# Shaping a nanobody against a mycobacterial phosphopantetheinyl transferase

The starting design is a 118-residue nanobody that sets all three CDR loops, plus part of its framework, against a patch of helices and loops. Its target is a 4'-phosphopantetheinyl transferase superfamily protein from Mycobacterium, possibly a single domain of it.

Target sequence: MVGRSGAVRSVGIDAEPHDVLPNGVLDAISLPAERAELSRSMPAGLHWDRILFCAKEATYKAWFPLTERWLGFEDAHITFDADASGMTGRFRSRILIDPSALSGPPLTTLSGRWSVERGLVLTAIVL

Starting nanobody: EVQLVESGGGLVQPGGSLRLSCAASDYIFRYSSVGWYRQAPGKGREFVAAIFSADTTYYADSVKGRFTISRDNSKNTVYLQMNSLRAEDTAVYYCAATGLDGSPKLYWGQGTQVTVSS

Co-folded model of the target and the binder:
């Protein structure tokens, strides 16, 4: 049971197969800057297109209960860090539209974690 | 050219049912997220329901238990089943989608009128 003090404001979780996205899908779910950043500085051997998609889904799932406003793929800029293992890390979702929530502080940036294990990508945001 | 086409609106008595459809052009629909919004005259656009790629659904409190959103990937169509309709459900209903046309843009349909009246 989660106590009232320190209660979770929202949760967004997504699980995806760790495999490439079909042709054309990366462009449909990402900003040019995100694609450039992924190609430049992320650990080799991972499907960063799928990881990005997984993070976008987690972002929307955390965002939506607090705002009831649409957050499209163009409306968040996601950046990633990798831990020393290269198989886990953090991500940040910078919201590019009005960050106001129905109640509570605005959602200017959402922070989460990613992992790749046993053929799956997992992303989670706990607010 | 991406096209979102709403249909299924109309005039219905209170307590009645309607099924709205939102259809899209041929593409990989399972990576799209689709939502329904509504707008009554003189009011802002209000969230109704949304469905995501893994068939995760969300509903506004005002429609929970009465409306059901669902997806048929074989027809590239999202449905909004509206039961127990009330006068306050009267509005133009719009579908919106993202993840279409090789672009992260948000797309809106043209809207379909739902009128709940005796």
């Amino acid at each position: 049971m989660v106590g009232r003090s320190g209660a979770v404001r929202s949760v967004g979780i997504d699980a995806e197969p760790h495999d490439v996205l079909p042709n054309g899908v990366l462009d449909a779910i990402s900003l040019p800057a995100e694609r450039a950043e992924l190609s430049r500085s992320m650990p080799a051997g991972l499907h960063w297109d799928r990881i990005l998609f997984c993070a976008k889904e987690a972002t929307y799932k955390a965002w939506f209960p607090l705002t009831e406003r649409w957050l499209g793929f163009e409306d968040a800029h996601i950046t990633f860090d990798a831990d020393a293992s290269g198989m886990t890390g953090r991500f940040r979702s910078r919201i590019l539209i009005d960050p106001s929530a129905l109640s509570g502080p605005p959602l200017t940036t959402l922070s989460g974690r990613w992992s790749v294990e046993r053929g799956l990508v997992l992303t989670a945001i706990v607010l | 050219e991406v096209q979102l086409v709403e249909s299924g609106g109309g005039l219905v008595q209170p307590g009645g049912s309607l099924r709205l459809s939102c259809a899209a052009s041929d593409y990989i629909f399972r990576y799209s997220s689709v939502g329904w919004y509504r707008q009554a005259p003189g009011k802002g656009r209000e969230f109704v329901a949304a469905i995501f790629s893994a068939d995760t659904t969300y509903y506004a409190d005002s429609v929970k238990g009465r409306f059901t959103i669902s997806r048929d990937n074989s027809k590239n169509t999202v449905y909004l089943q509206m039961n127990s309709l009330r006068a306050e459900d009267t509005a133009v209903y719009y579908c919106a989608a993202t993840g279409l046309d090789g672009s992260p843009k948000l797309y809106w349909g043209q809207g379909t009128q739902v009128t709940v009246s005796s």

All structures and outcomes here are computed predictions, and none has been checked by experiment. Residues are numbered sequentially along each chain, not by an antibody scheme.

In CDR1, Ile28 and Tyr31 cover a hydrophobic patch around the target's Val25. CDR2 follows the helix carrying the target's Glu57, Tyr60 and Lys61, while CDR3 lies along the target stretch from Trp70 to Glu74. From the framework, Tyr37 meets the target's Trp70 and Phe47 meets its Phe64. Each trial makes one change to the parent, meaning the best design so far.

## CDR3 and the CDR1 aromatic patch

Trial 1, G102I in CDR3, is predicted to impair binding severely. The parent's Gly102 only grazes the target's Gly24, Asp27 and Ala28, and the isoleucine variant cannot be placed reliably on the target. A branched side chain may crowd this edge or restrict the loop's shape.

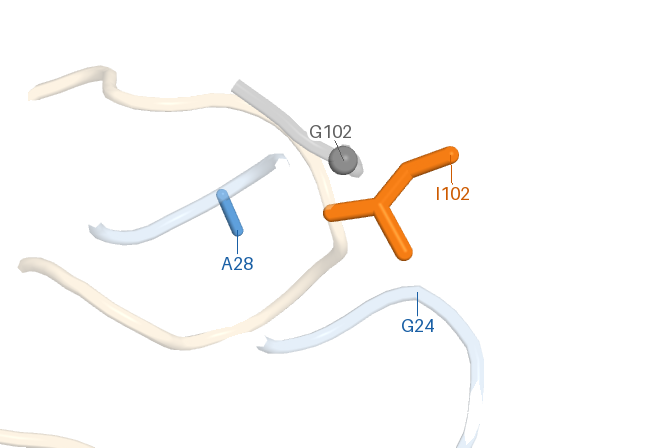
G102I beside the target's Gly24 and Ala28, with the old residue in gray, the new one in orange and target residues in blue. The close-ups each come from a single predicted structure, whose polar contacts are dashed; the text goes by what most predictions agree on, which may be fewer bonds.

In trial 2, G99T, predicted affinity falls sharply. Gly99, also in CDR3, brushes the target's Ala28 and Phe73, while the threonine variant has no dependable binding mode. Glycine permits backbone angles that other residues resist, so it could matter despite making little contact.

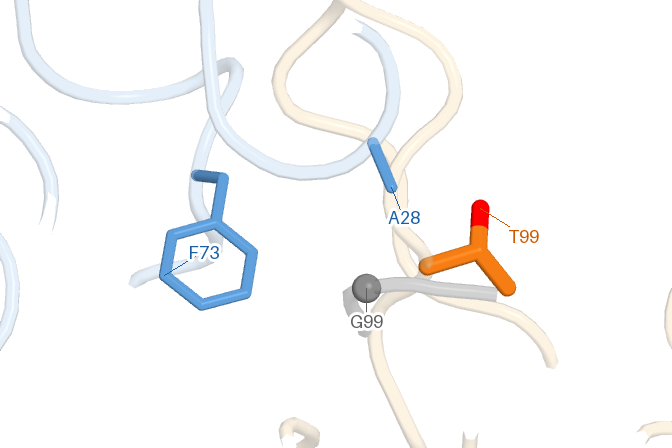
G99T overlaid on the parent's pose, near the target's Ala28 and Phe73.

Trial 3 makes Y31H in CDR1, with a large fall in predicted affinity. Tyr31 rests against the target's Leu21, Pro22, Val25 and Phe53. With histidine the nanobody's placement becomes uncertain, plausibly because a smaller, more polar ring covers this greasy patch poorly.

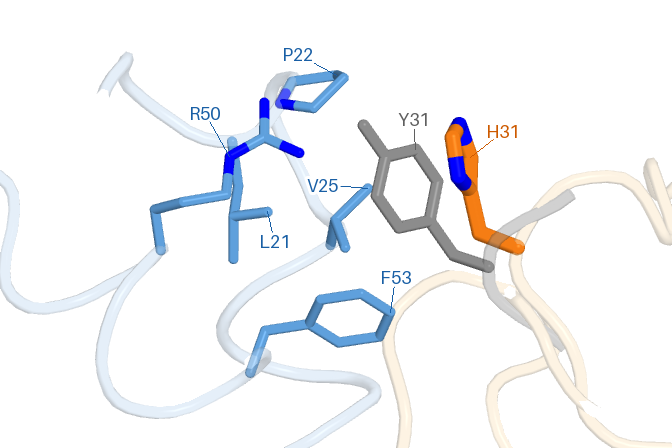
Y31H superimposed on the parent's pose, with the target's Leu21, Pro22, Val25, Arg50 and Phe53.

P104M, the CDR3 change in trial 4, is predicted to impair binding greatly. Pro104 nestles against the target's Ala28, Phe73 and Glu74, and shares a backbone hydrogen bond with that glutamate. The variant yields no trustworthy arrangement, so flexible methionine may fail to preserve a shape that proline holds.

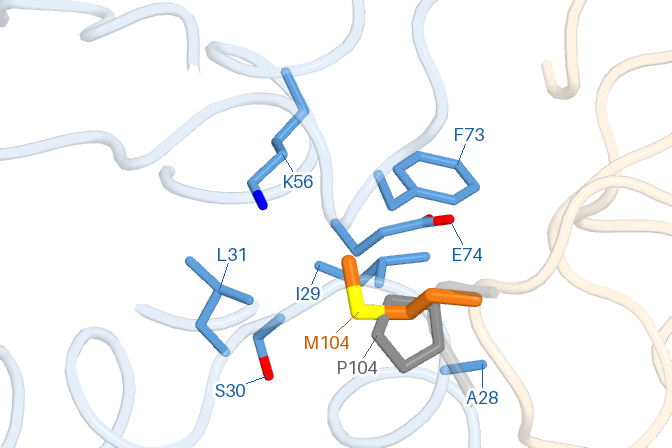
P104M among the target's Ala28, Ile29, Ser30, Leu31, Lys56, Phe73 and Glu74.

With G102Q in trial 5, predicted affinity drops steeply. Glycine's light contacts with the target's Gly24, Asp27 and Ala28 again give way to an uncertain complex. Since polar glutamine and nonpolar isoleucine both fare badly, space or backbone freedom is a likelier cause than polarity.

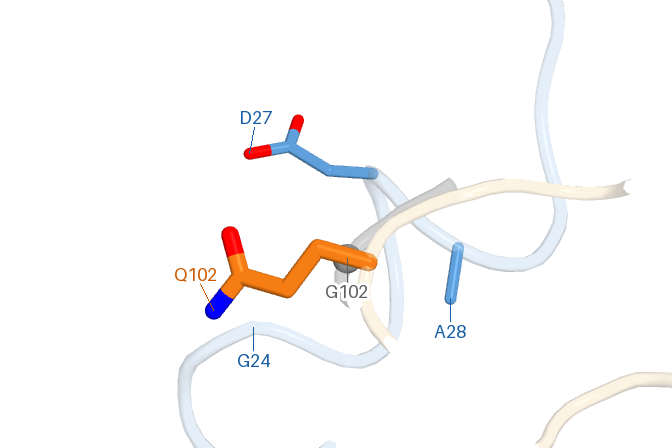
G102Q next to the target's Gly24, Asp27 and Ala28.

Trial 6, Y31V, is predicted to impair binding heavily. Without the tyrosine ring spanning the patch around the target's Val25, the nanobody finds no convincing fit. Alongside the histidine result, this suggests that neither a small hydrophobic group nor a small polar ring is enough. The starting design remains the parent.

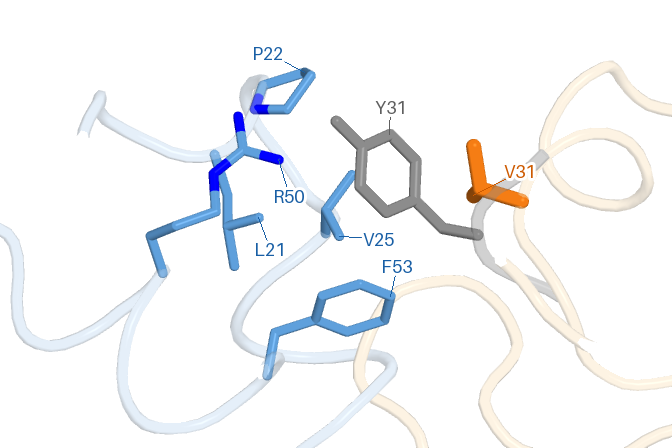
Y31V laid onto the parent's pose, with the target's Leu21, Pro22, Val25, Arg50 and Phe53.

## Along the target's Glu57 helix

Trial 7 introduces S33R in CDR1, and predicted affinity rises. Ser33 touches only the target's Trp70. Arginine keeps that contact, lies against the target's Tyr60 and Phe73, forms a salt bridge with its Glu57, and donates hydrogen bonds to the backbone of its Lys56 and Leu71. A long side chain with a positive tip seems well matched to this aromatic site with oxygen partners in reach.

There are apparent costs. The binder's Thr98 and Pro104 lose their hydrogen bonds to the target backbone, its Tyr58 leaves the target's Pro65, and its Asp61 nears the target's similarly charged Glu68. The gains seem to outweigh these, and S33R is carried forward.

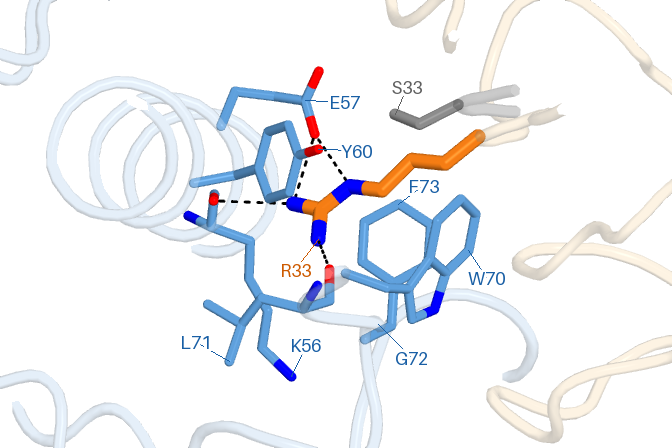
S33R with the target's Lys56, Glu57, Tyr60, Trp70, Leu71, Gly72 and Phe73.

In trial 8, F52L in CDR2 is predicted to improve binding. Phe52 leans on the target's Tyr60, whereas leucine reaches both Tyr60 and Lys61, perhaps because it fits the helix surface better than a flat ring. Elsewhere, the target's Arg50 gains contact with the binder's Tyr31 but also comes near the binder's positive Arg30. F52L joins S33R in the parent.

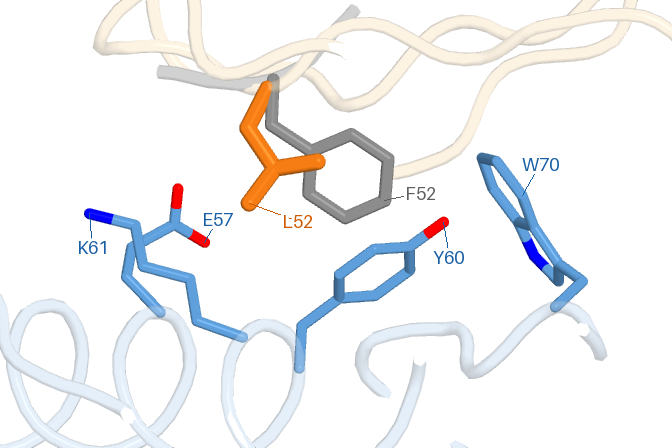
F52L with the target's Glu57, Tyr60, Lys61 and Trp70.

Trial 9 makes Y58V in CDR2, and predicted affinity falls. In this parent, Tyr58 spans the target's Tyr60 and Phe64, but valine reaches only Phe64. The binder's Tyr31 also loses contact with the target's Arg50, although Thr98 in CDR3 regains its hydrogen bond to the target's Phe73 backbone. Reduced coverage of the aromatic pair probably contributes to the fall, and Tyr58 stays.

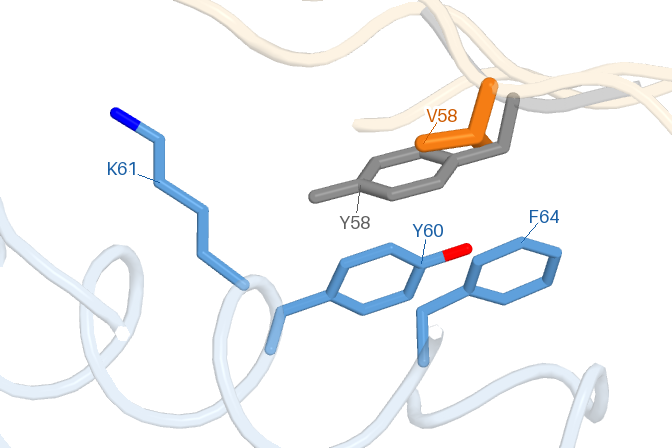
Y58V facing the target's Tyr60, Lys61 and Phe64.

A54D, also in CDR2, is predicted to improve binding in trial 10. Alanine has no consistent partner, while aspartate forms a salt bridge with the target's Lys61. That attraction appears to outweigh the nearby negative charge of the target's Asp14. The binder's Tyr31 loses its packing against the target's Arg50, though a hydrogen bond links them. The parent now carries S33R+F52L+A54D.

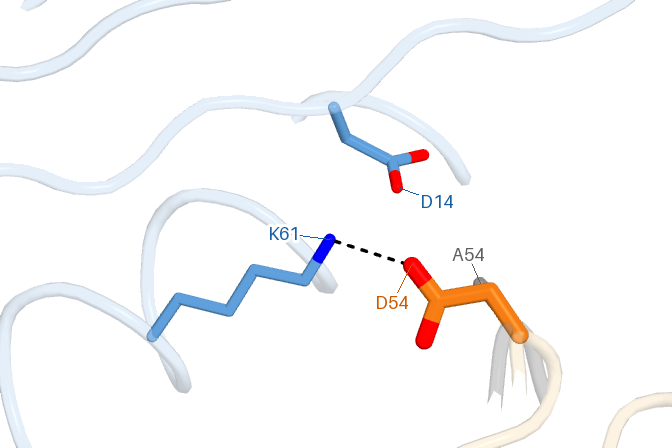
A54D with the target's Asp14 and Lys61.

## The CDR3 rim

In trial 11, L100N, predicted affinity falls. Leu100 just skims the target's Ala28, and asparagine makes no lasting contact. So small a difference does not readily explain the result. The parent keeps leucine.

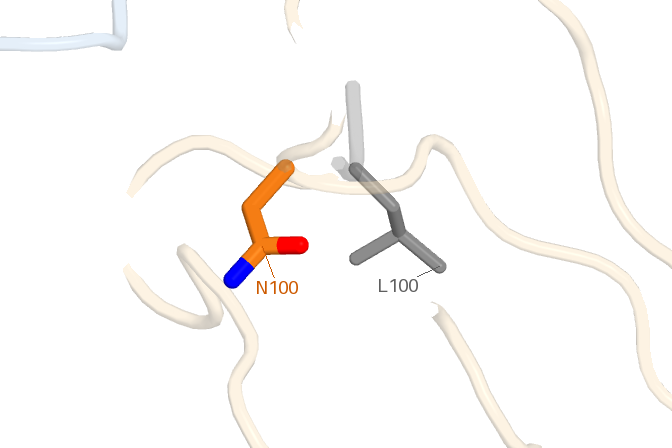
L100N, with no target residue close enough to be drawn.

Trial 12, G99Y, is predicted to impair binding severely. Glycine lightly touches the target's Ala28 and Phe73, and the much larger tyrosine retains only a glancing contact with Ala28. The contacts hardly account for such a drop, but with threonine also faring badly, the loop may need glycine's size or flexibility here. Gly99 stays.

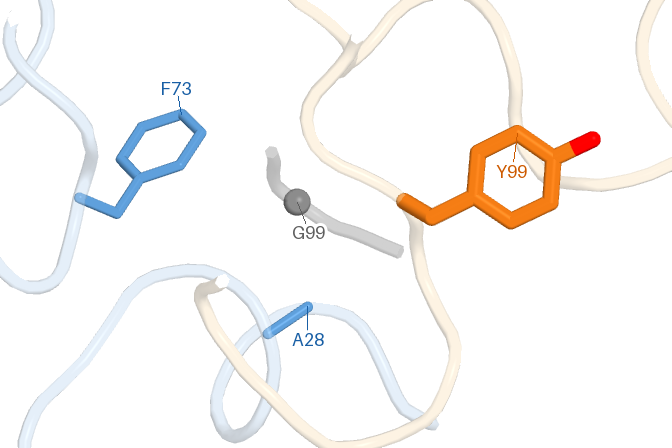
G99Y near the target's Ala28 and Phe73.

K105R in trial 13 leaves predicted affinity essentially unchanged. Lysine and arginine each make only marginal contact with the target's Glu74, so the swap preserves the charge without adding a salt bridge. It is not carried forward.

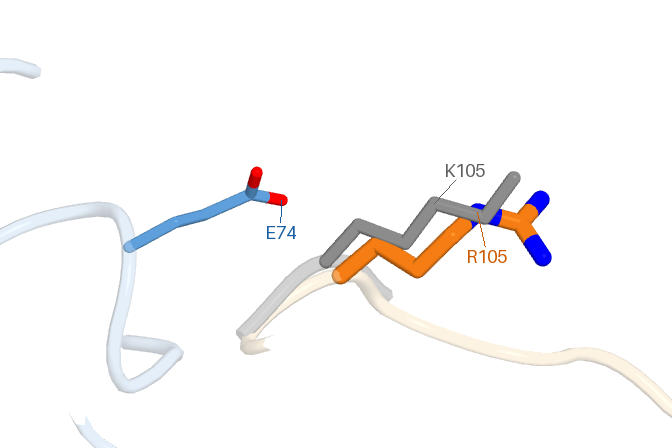
K105R beside the target's Glu74.

## CDR1 around the target's Trp70

Trial 14 makes R33P, and predicted affinity falls sharply. Proline still contacts the target's Tyr60, Trp70 and Phe73, but cannot make arginine's salt bridge or hydrogen bonds. The binder's Tyr31 also loses its contact with the target's Leu21 and its hydrogen bond to the target's Arg50.

The binder's Ile28 now reaches the target's Ala28, and framework Tyr37 hydrogen bonds to the target's Trp70 backbone, but these gains do not compensate. Arginine's advantage over both serine and proline points to its polar contacts, though proline may also distort the backbone. Arg33 is retained.

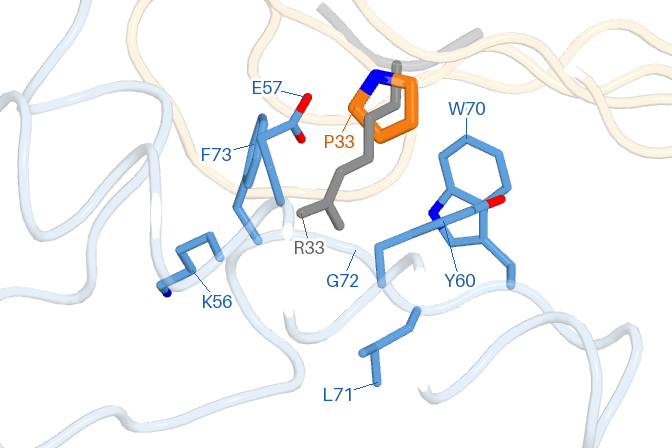
R33P with the target's Lys56, Glu57, Tyr60, Trp70, Leu71, Gly72 and Phe73.

G35Y, in trial 15, is predicted to impair binding. Gly35 scarcely reaches the target's Trp70, whereas tyrosine presses against both Trp70 and Tyr60. The binder's Tyr37, however, loses its own contact with Trp70, suggesting that the new ring displaces a useful neighbor. The parent is unchanged.

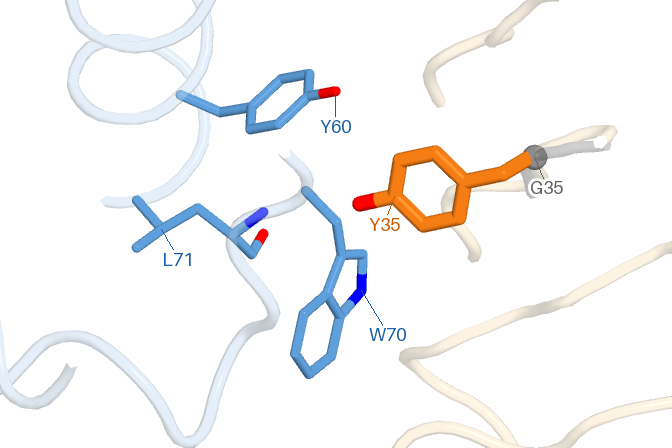
G35Y with the target's Tyr60, Trp70 and Leu71.

## The whole interface

The best design overall is S33R+F52L+A54D. Its interface is modelled with confidence, and it is predicted to bind far better than the starting nanobody.

Final nanobody: EVQLVESGGGLVQPGGSLRLSCAASDYIFRYSRVGWYRQAPGKGREFVAAILSDDTTYYADSVKGRFTISRDNSKNTVYLQMNSLRAEDTAVYYCAATGLDGSPKLYWGQGTQVTVSS

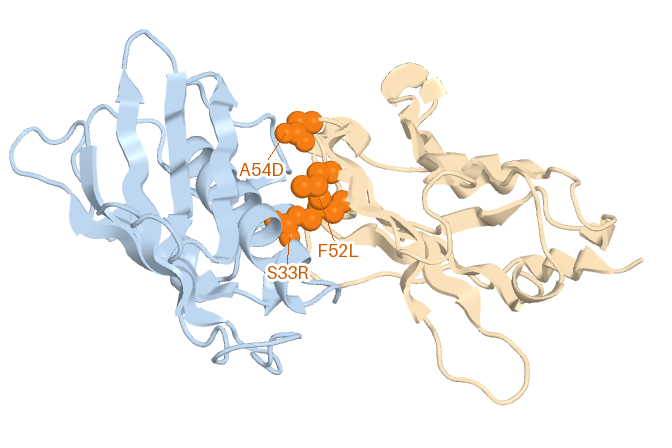
The final complex, with the target in pale blue, the binder in pale orange and the side chains changed by S33R+F52L+A54D as orange spheres.

For this target, the predictions favor a binder that covers aromatic surfaces and pairs the charges beside them. Arginine at binder position 33 does both, reaching the target's Glu57 amid Tyr60, Trp70 and Phe73. In CDR2, they favor a compact leucine at 52, an aspartate at 54 to meet the target's Lys61, and a tyrosine at 58 to span its Tyr60 and Phe64. The patch around the target's Val25 is best served by a broad tyrosine ring at 31, and the surface at its Phe73 and Glu74 by proline at 104. The binder's Ile28, Tyr37, Phe47, Ser53, Thr98 and Leu106 add supporting contacts, although no trial varies them.

The predictions argue against shrinking the binder's tyrosines at 31 and 58, giving up arginine's polar contacts at 33, replacing Leu100 with asparagine, or adding bulk at glycines 35, 99 and 102. A position that makes little contact with this target is not necessarily free to change.